# Fitting a minibinder to a helical co-chaperone

A helical surface that mixes greasy side chains with charged ones sets a binder two tasks: cover the hydrocarbon snugly, and leave the charges with either a partner or water. Here that surface belongs to an EscE/YscE/SsaE family type III secretion needle protein co-chaperone from Hyphomicrobium sp.

The target sequence: MMTTKPEEIDFLEIQSTLRADASGSARAALEQRLEEAGRLLKRKLDAGVAPAEFTALNAMRGATEAAKEIVVTAWKRMHSTAS

The starting 92-residue minibinder: SASVAARLRRVVDRHEAVLDPEDVRYLRRSADRMERGEHPPEGESDLEAMEAMGRGVQEAARQPRYEPTPLGFVENLLRAMDSPRAKRVLAR

Computed backbone of the complex, before any changes:
């Protein structure tokens, strides 16, 4: 009898989630998570940081914006019905 | 230190195709300095790893493919934001 591994990992978890997401609710939830992450990064940046911290945190903040675009674009491609 | 340098090299190697070439050179120089004991300890190395991840995700957004590779970077970004590394940097 096999046992379920507690750390089962599918490197395409987000892809599977978005493909199953006909309503767009999972896409919206991912966007919200990324927006919240970006807000945390922006709050830290606005509070003032050392130059090395600024560079790293600002790159991560830009990444949250880019990630939102990736998620939305991927979802649209998966659910855009072409005739 | 050597373990931090090894982690940094893995991040760079994993994302080399989507990183700005100048970032790749900077990060590899940083890893070399760490091996020689010239670079500050873990806190600075964590920031450099986060920067490389952030730039990698931004570069992935410019790829025309919209395929599993860009979504993998989004997943890695979300995991990075929940990590102890990010919490140390963002807390206080």
């Amino acid at each position: 009898m096999m046992t379920t591994k507690p750390e089962e990992i599918d490197f395409l978890e987000i892809q599977s989630t978005l493909r199953a997401d006909a309503s767009g609710s999972a896409r919206a939830a991912l966007e919200q998570r990324l927006e919240e992450a970006g807000r945390l990064l922006k709050r830290k940046l606005d509070a003032g940081v050392a130059p090395a911290e600024f560079t790293a945190l600002n790159a991560m903040r830009g990444a949250t914006e880019a990630a939102k675009e990736i998620v939305v674009t991927a979802w649209k491609r998966m659910h855009s019905t072409a005739s | 230190s050597a373990s931090v340098a090894a982690r940094l090299r893995r991040v760079v190697d994993r994302h080399e195709a989507v990183l700005d070439p100048e970032d790749v050179r900077y990060l590899r120089r940083s890893a070399d300095r760490m091996e020689r004991g010239e670079h500050p300890p873990e806190g600075e190395s964590d920031l450099e790893a986060m920067e490389a991840m952030g730039r990698g995700v931004q570069e992935a957004a410019r790829q025309p493919r919209y395929e599993p590779t860009p979504l993998g970077f989004v997943e890695n970004l979300l995991r990075a934001m929940d990590s102890p590394r990010a919490k140390r940097v963002l807390a206080r």

All structures and binding outcomes here are computed, and none has been measured. Each mutant is made from, and compared with, the best design so far, called the working design. Substitutions are always in the binder.

## Along binder helix 4

What does Tyr26→Phe/Leu77→Ile do in helices 2 and 4? Predicted affinity decreases. Tyr26 has no consistent target contact, while Leu77 rests against target Met60, Ala63 and Thr64. Isoleucine branches closer to the backbone and may fit less well, but the mutant cannot be placed reliably and either substitution could be responsible.

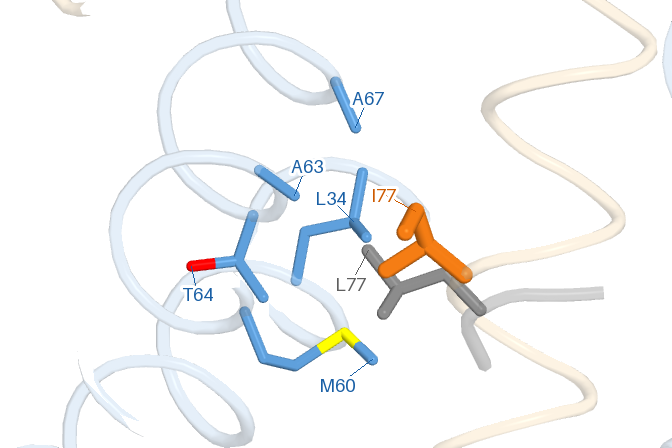
Leu77→Ile near target Met60, Ala63 and Thr64, with the old side chain gray, the new one orange and target residues blue. Throughout, dashed lines are the polar contacts of just the one model drawn; only those that persist from model to model count as bonds in the text.

How about Pro68→Leu/Glu75→Lys, both in helix 4? The pair is predicted to be harmful. Pro68 grazes target Leu12 and Gln15, and Glu75 touches target Ile14 near the like-charged Glu13. Lysine should relieve that repulsion, yet no dependable binding arrangement emerges. Losing the rigid proline may outweigh any benefit.

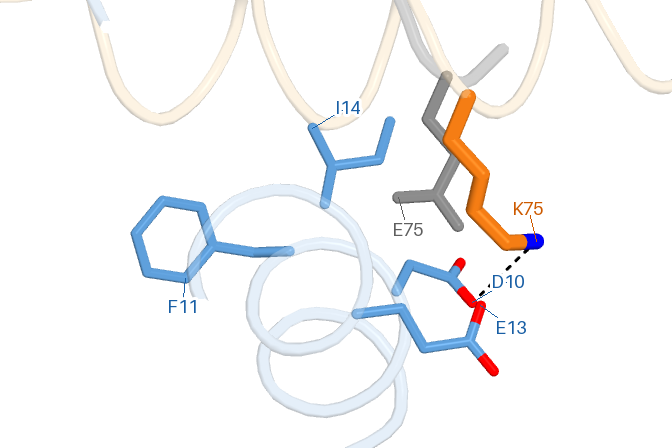
Glu75→Lys beside target Glu13 and Ile14.

Is there room for Val74→Phe, midway along helix 4? Predicted affinity falls. The valine nestles among target Ile14, Ala67, Ile70 and Val71. The mutant's position is uncertain, but an aromatic ring is probably too large for this enclosed spot.

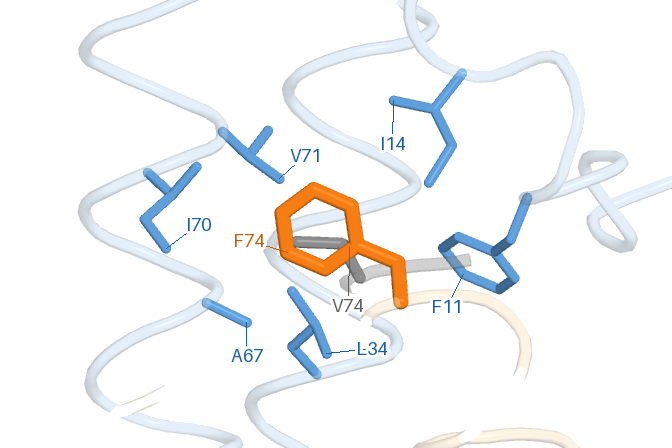
Val74→Phe among target Ile14, Ala67, Ile70 and Val71.

## Helix 3 and the surrounding positions

What follows from Leu47→Pro/Ala91→Lys, in helices 3 and 5? The predicted effect is harmful. Leu47 lies against target Glu53 and Ala56, and Ala91 just reaches target Lys44. Proline could disturb the helix and lysine could repel Lys44, though the modelled complex is too uncertain to show either.

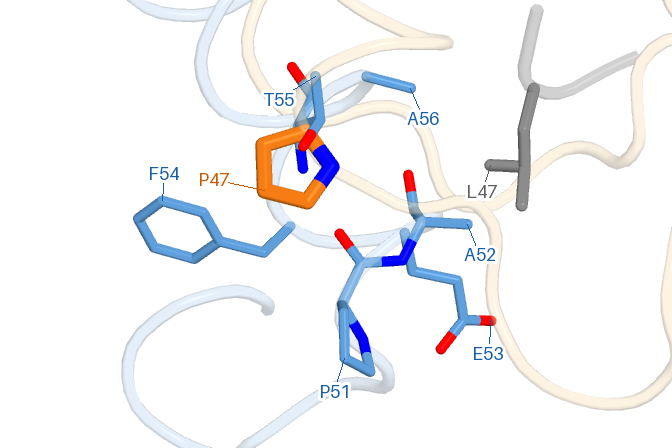
Leu47→Pro, overlaid on the earlier pose, near target Glu53 and Ala56.

How does Ala60→Gly/Leu71→Arg fare, in helices 3 and 4? Predicted affinity decreases. Binder Ala60 only brushes target Ile70, whereas Leu71 sits among target Ile14, Gln15, Leu18 and Ala74. The mutant has no clear placement. Burying a charge in that mostly nonpolar pocket is a plausible cost, as is glycine's loosening of a helix.

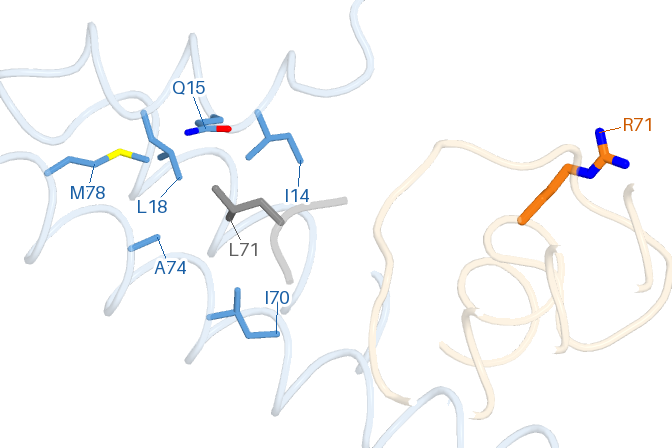
Leu71→Arg, overlaid on the earlier pose, near target Ile14, Gln15, Leu18 and Ala74.

What if helices 4 and 5 receive Asp82→Ile/Ala91→Val? This is predicted to be harmful, and the docking becomes uncertain. Isoleucine cannot reproduce Asp82's salt bridge to target Arg33, while valine suits a helix less well than Ala91, which skims target Lys44. Either could matter.

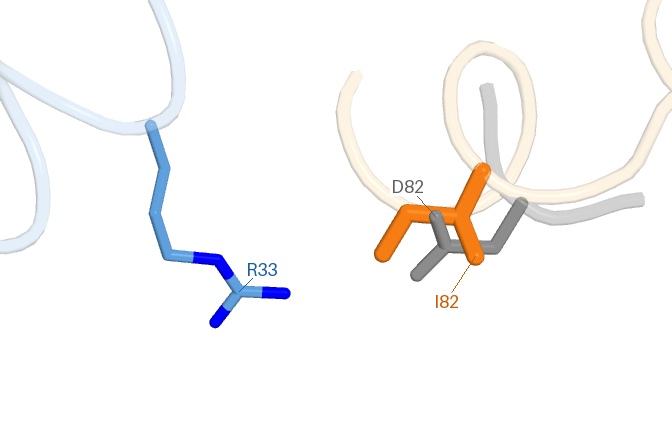
Asp82→Ile next to target Arg33.

Can helix 3 take Leu47→Tyr/Gln58→Tyr? Predicted affinity drops. Leu47 meets target Glu53 and Ala56, while Gln58 leans on target Gly62 and hydrogen-bonds to the backbone of Ala59. With no trustworthy model of the mutant complex, one can only infer that stiff rings suit this shallow surface poorly.

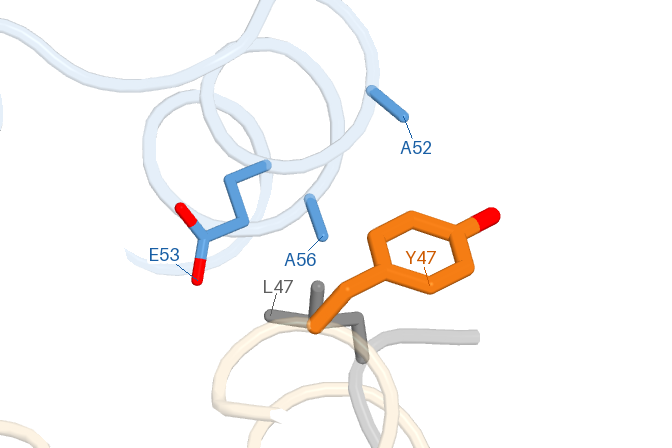
Leu47→Tyr by target Ala52, Glu53 and Ala56.

## Around target Met60 and the helix ending at Met78

What does Ala80→Trp do in helix 4? Predicted affinity increases greatly, and the mutant becomes the working design. Alanine scarcely reaches target Met60, but tryptophan lies against it. A broad ring is a good partner for methionine's flexible, sulfur-containing side chain, which likely explains the gain. It comes despite lost contacts from binder Met81, Val89 and Leu90 to target Leu41, Leu57 and Lys44, respectively.

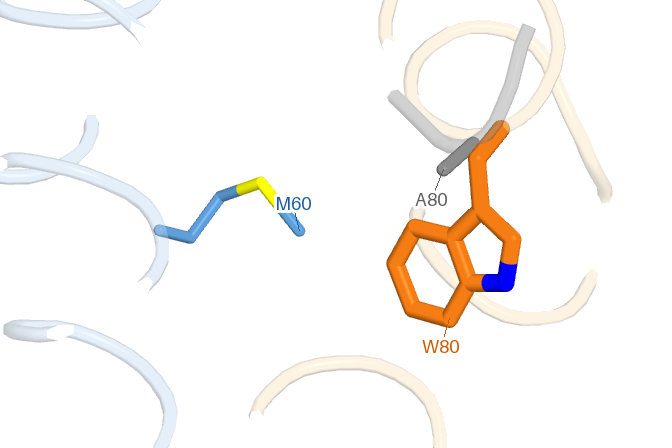
Ala80→Trp beside target Met60.

And Ala61→Lys/Glu67→Leu, in helix 3 and the following loop? The pair is predicted to be very helpful, and both join the working design. Lys61 keeps alanine's contacts with target Ala66 and Ile70 and adds a salt bridge to Glu69, using both its hydrocarbon stem and its charged tip. Leu67 still touches target Ala74 but gives up glutamate's salt bridge to Arg77.

Elsewhere, binder Leu8 and Val12 now meet target Phe11, and binder His15 meets target Ile9. Binder Leu47 and Glu75 lose touch with target Ala52 and Ile14, respectively. With so much shifting, neither substitution can claim the credit alone.

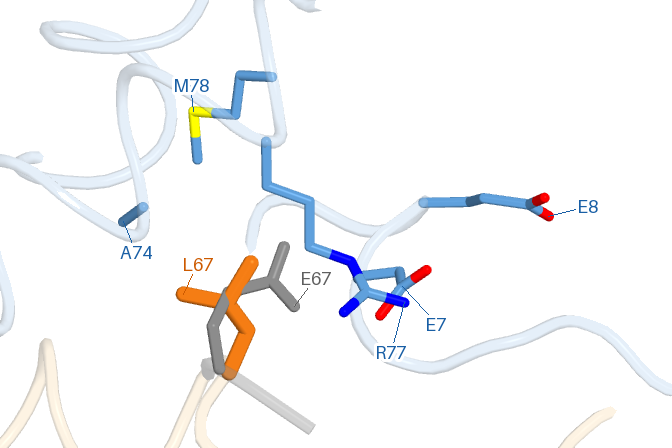
Glu67→Leu near target Ala74, Arg77 and Met78.

Where does Met50→Tyr/Leu67→Ile lead, in the same helix and loop? Predicted affinity decreases sharply, leaving no credible arrangement of the complex. Met50 fits against target Ala56, Leu57 and Met60, and Leu67 against target Ala74. Tyrosine may be too rigid to follow methionine's path, although the isoleucine could also contribute.

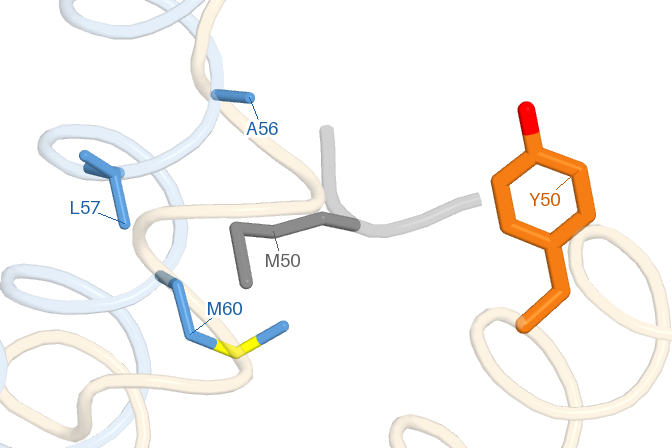
Met50→Tyr, overlaid on the earlier pose, near target Ala56, Leu57 and Met60.

## The start of helix 4 and the binder's tail

What happens with Pro68→Ala/Arg92→Tyr, in helix 4 and at the C-terminus? The predicted effect is very harmful. In the working design, Pro68 touches target Phe11 and Gln15, while Arg92 makes a backbone hydrogen bond with target Lys44 and a salt bridge with Glu53. Neither replacement keeps a lasting contact. Binder Val18 and Leu19 also let go of target Thr4 and Ile9, and new contacts from binder Val89 and Leu90 evidently do not compensate.

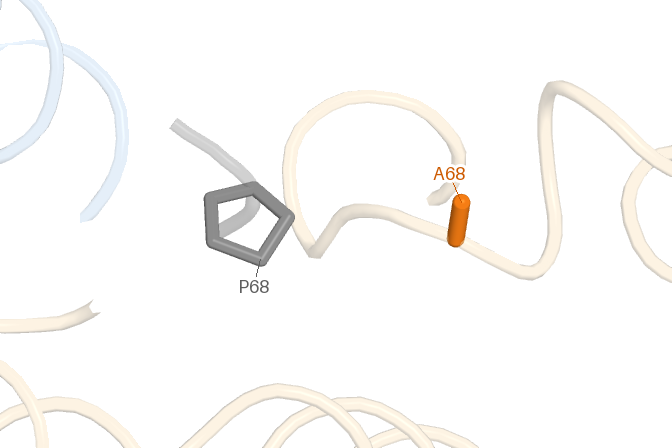
Pro68→Ala, with the old binder overlaid on the new pose and no target residue close enough to draw.

How does the tail respond to Leu90→Phe/Arg92→Gln? The pair is predicted to be harmless but no real help, so it is not kept. Phe90 adds target Leu41 to leucine's contact with Leu40, but loses a backbone hydrogen bond with Lys44. Gln92 only skims target Lys44, and binder Met81 leaves target Met60. Losing Arg92's salt bridge is tolerated here, which points tentatively to Pro68 as the previous mutant's costlier loss.

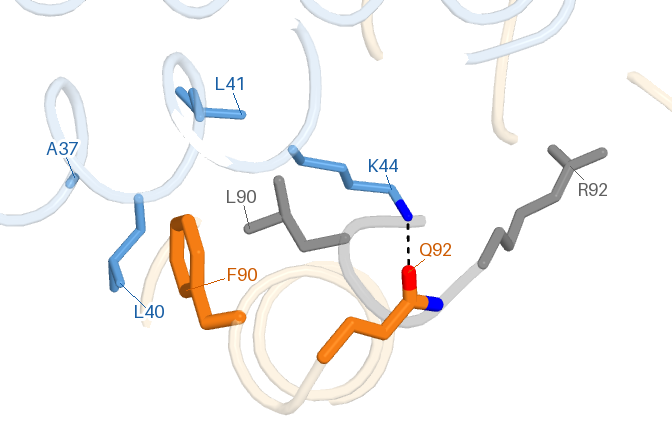
Leu90→Phe/Arg92→Gln near target Leu40, Leu41 and Lys44, with the old binder overlaid on the new pose.

## The binder's N-terminal helices and their neighbours

What comes of Val11→Ala/Val18→Arg in helix 1? Predicted affinity increases, and both substitutions enter the working design. Binder Ala11 still touches target Phe11. Arg18 keeps the backbone-to-backbone hydrogen bond with target Thr4, but rests against Ile9 instead of Thr4. Both new residues favor helices more than valine does, which may help, though their contributions cannot be separated.

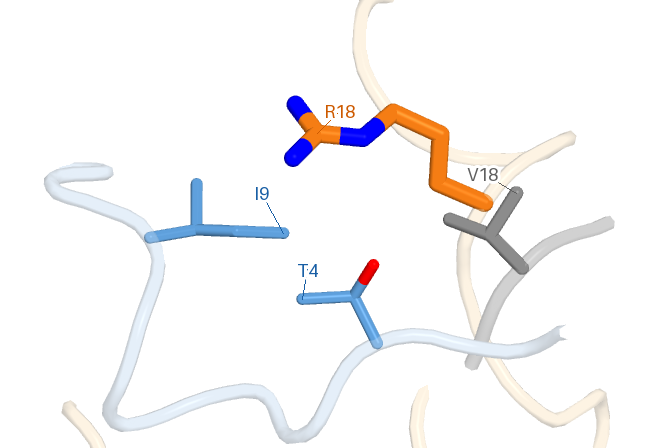
Val18→Arg beside target Thr4 and Ile9.

What about Leu8→Pro/Met81→Phe, in helices 1 and 4? Predicted affinity decreases steeply. Position 8 moves from target Phe11 to Leu12. Phe81 keeps target Leu41 but trades Met60 for Ala37 and Thr64. Binder Val4, Leu19 and Gln58 also lose contacts, while Val89 gains a hydrogen bond. Proline may distort helix 1, or the ring may displace helix 4.

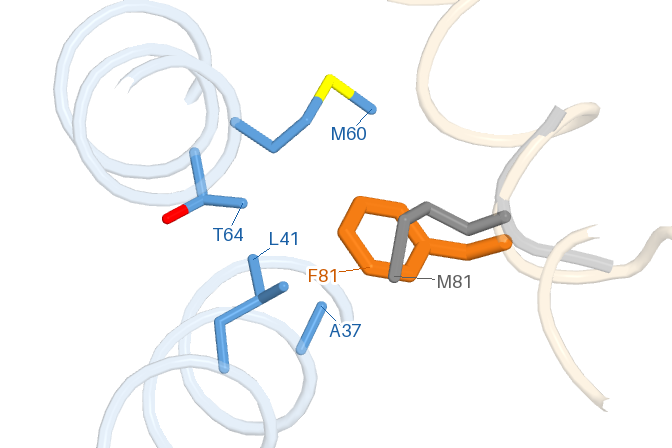
Met81→Phe among target Ala37, Leu41, Met60 and Thr64.

Do helices 2 and 3 accept Asp23→Val/Gly54→Met? The pair is predicted to be highly harmful, and no reliable complex results. Asp23 touches target Pro6, and Gly54 lies just within reach of target Ala59, Met60 and Ala63. Glycine may be what lets the helices approach so closely, leaving no space for methionine, but that substitution is not tested alone.

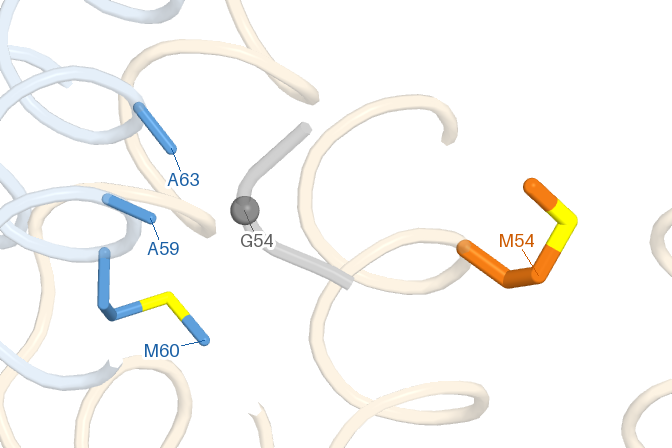
Gly54→Met, overlaid on the earlier pose, near target Ala59, Met60 and Ala63.

What does Val4→Trp do near the start of helix 1? It brings a large decrease in predicted affinity. Valine sits against target Leu12, which the bigger tryptophan hardly reaches. Binder Glu75 and Met81 gain contacts with target Ile14 and Ala37, respectively. The ring may fit poorly, but these contacts do not explain the size of the loss.

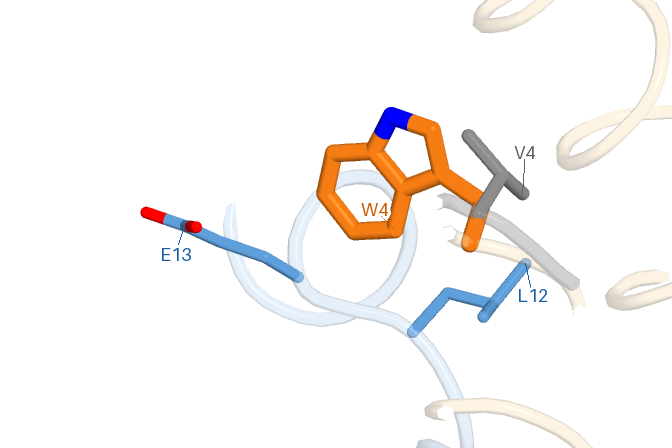
Val4→Trp near target Leu12 and Glu13.

## What this target wants

The best design overall carries Val11→Ala/Val18→Arg/Ala61→Lys/Glu67→Leu/Ala80→Trp. Its interface is modelled with confidence, and its predicted affinity is far above that of the start.

Its sequence: SASVAARLRRAVDRHEARLDPEDVRYLRRSADRMERGEHPPEGESDLEAMEAMGRGVQEAKRQPRYLPTPLGFVENLLRWMDSPRAKRVLAR

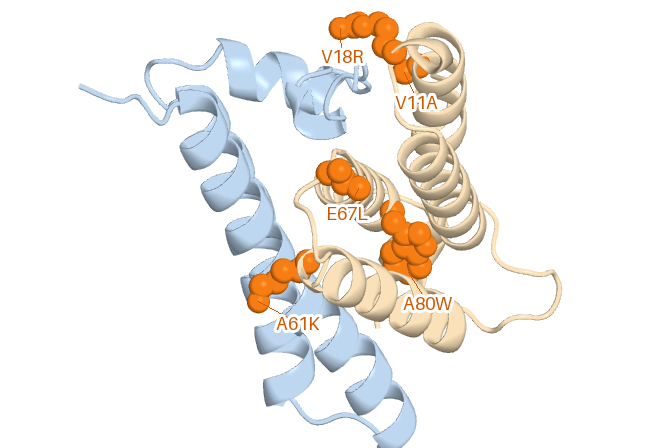
The final complex, with the target pale blue, the binder pale orange and side chains that differ from the start as orange spheres.

The predictions favor a closely fitted hydrophobic core. Binder Met50, Met53, Leu77, Trp80 and Met81 surround target Met60, with position 80 benefiting from a large ring. Binder Leu71 and Val74 supply aliphatic side chains near target Ile14, and the compact Val4, Leu8, Ala11 and Val12 cover target Phe11 and Leu12.

At the edges, the favored design has Lys61 paired with target Glu69, Gln58 and Arg18 bonded to the target backbone, and Pro68 against target Phe11. The binder's tail appears more forgiving.

The predictions argue against large rings at binder positions 4 and 74. Less certainly, since these come from paired substitutions, they discourage rings at 47, 50, 58 and 81, charge at 71, bulk at 54, new prolines in helices and the removal of Pro68.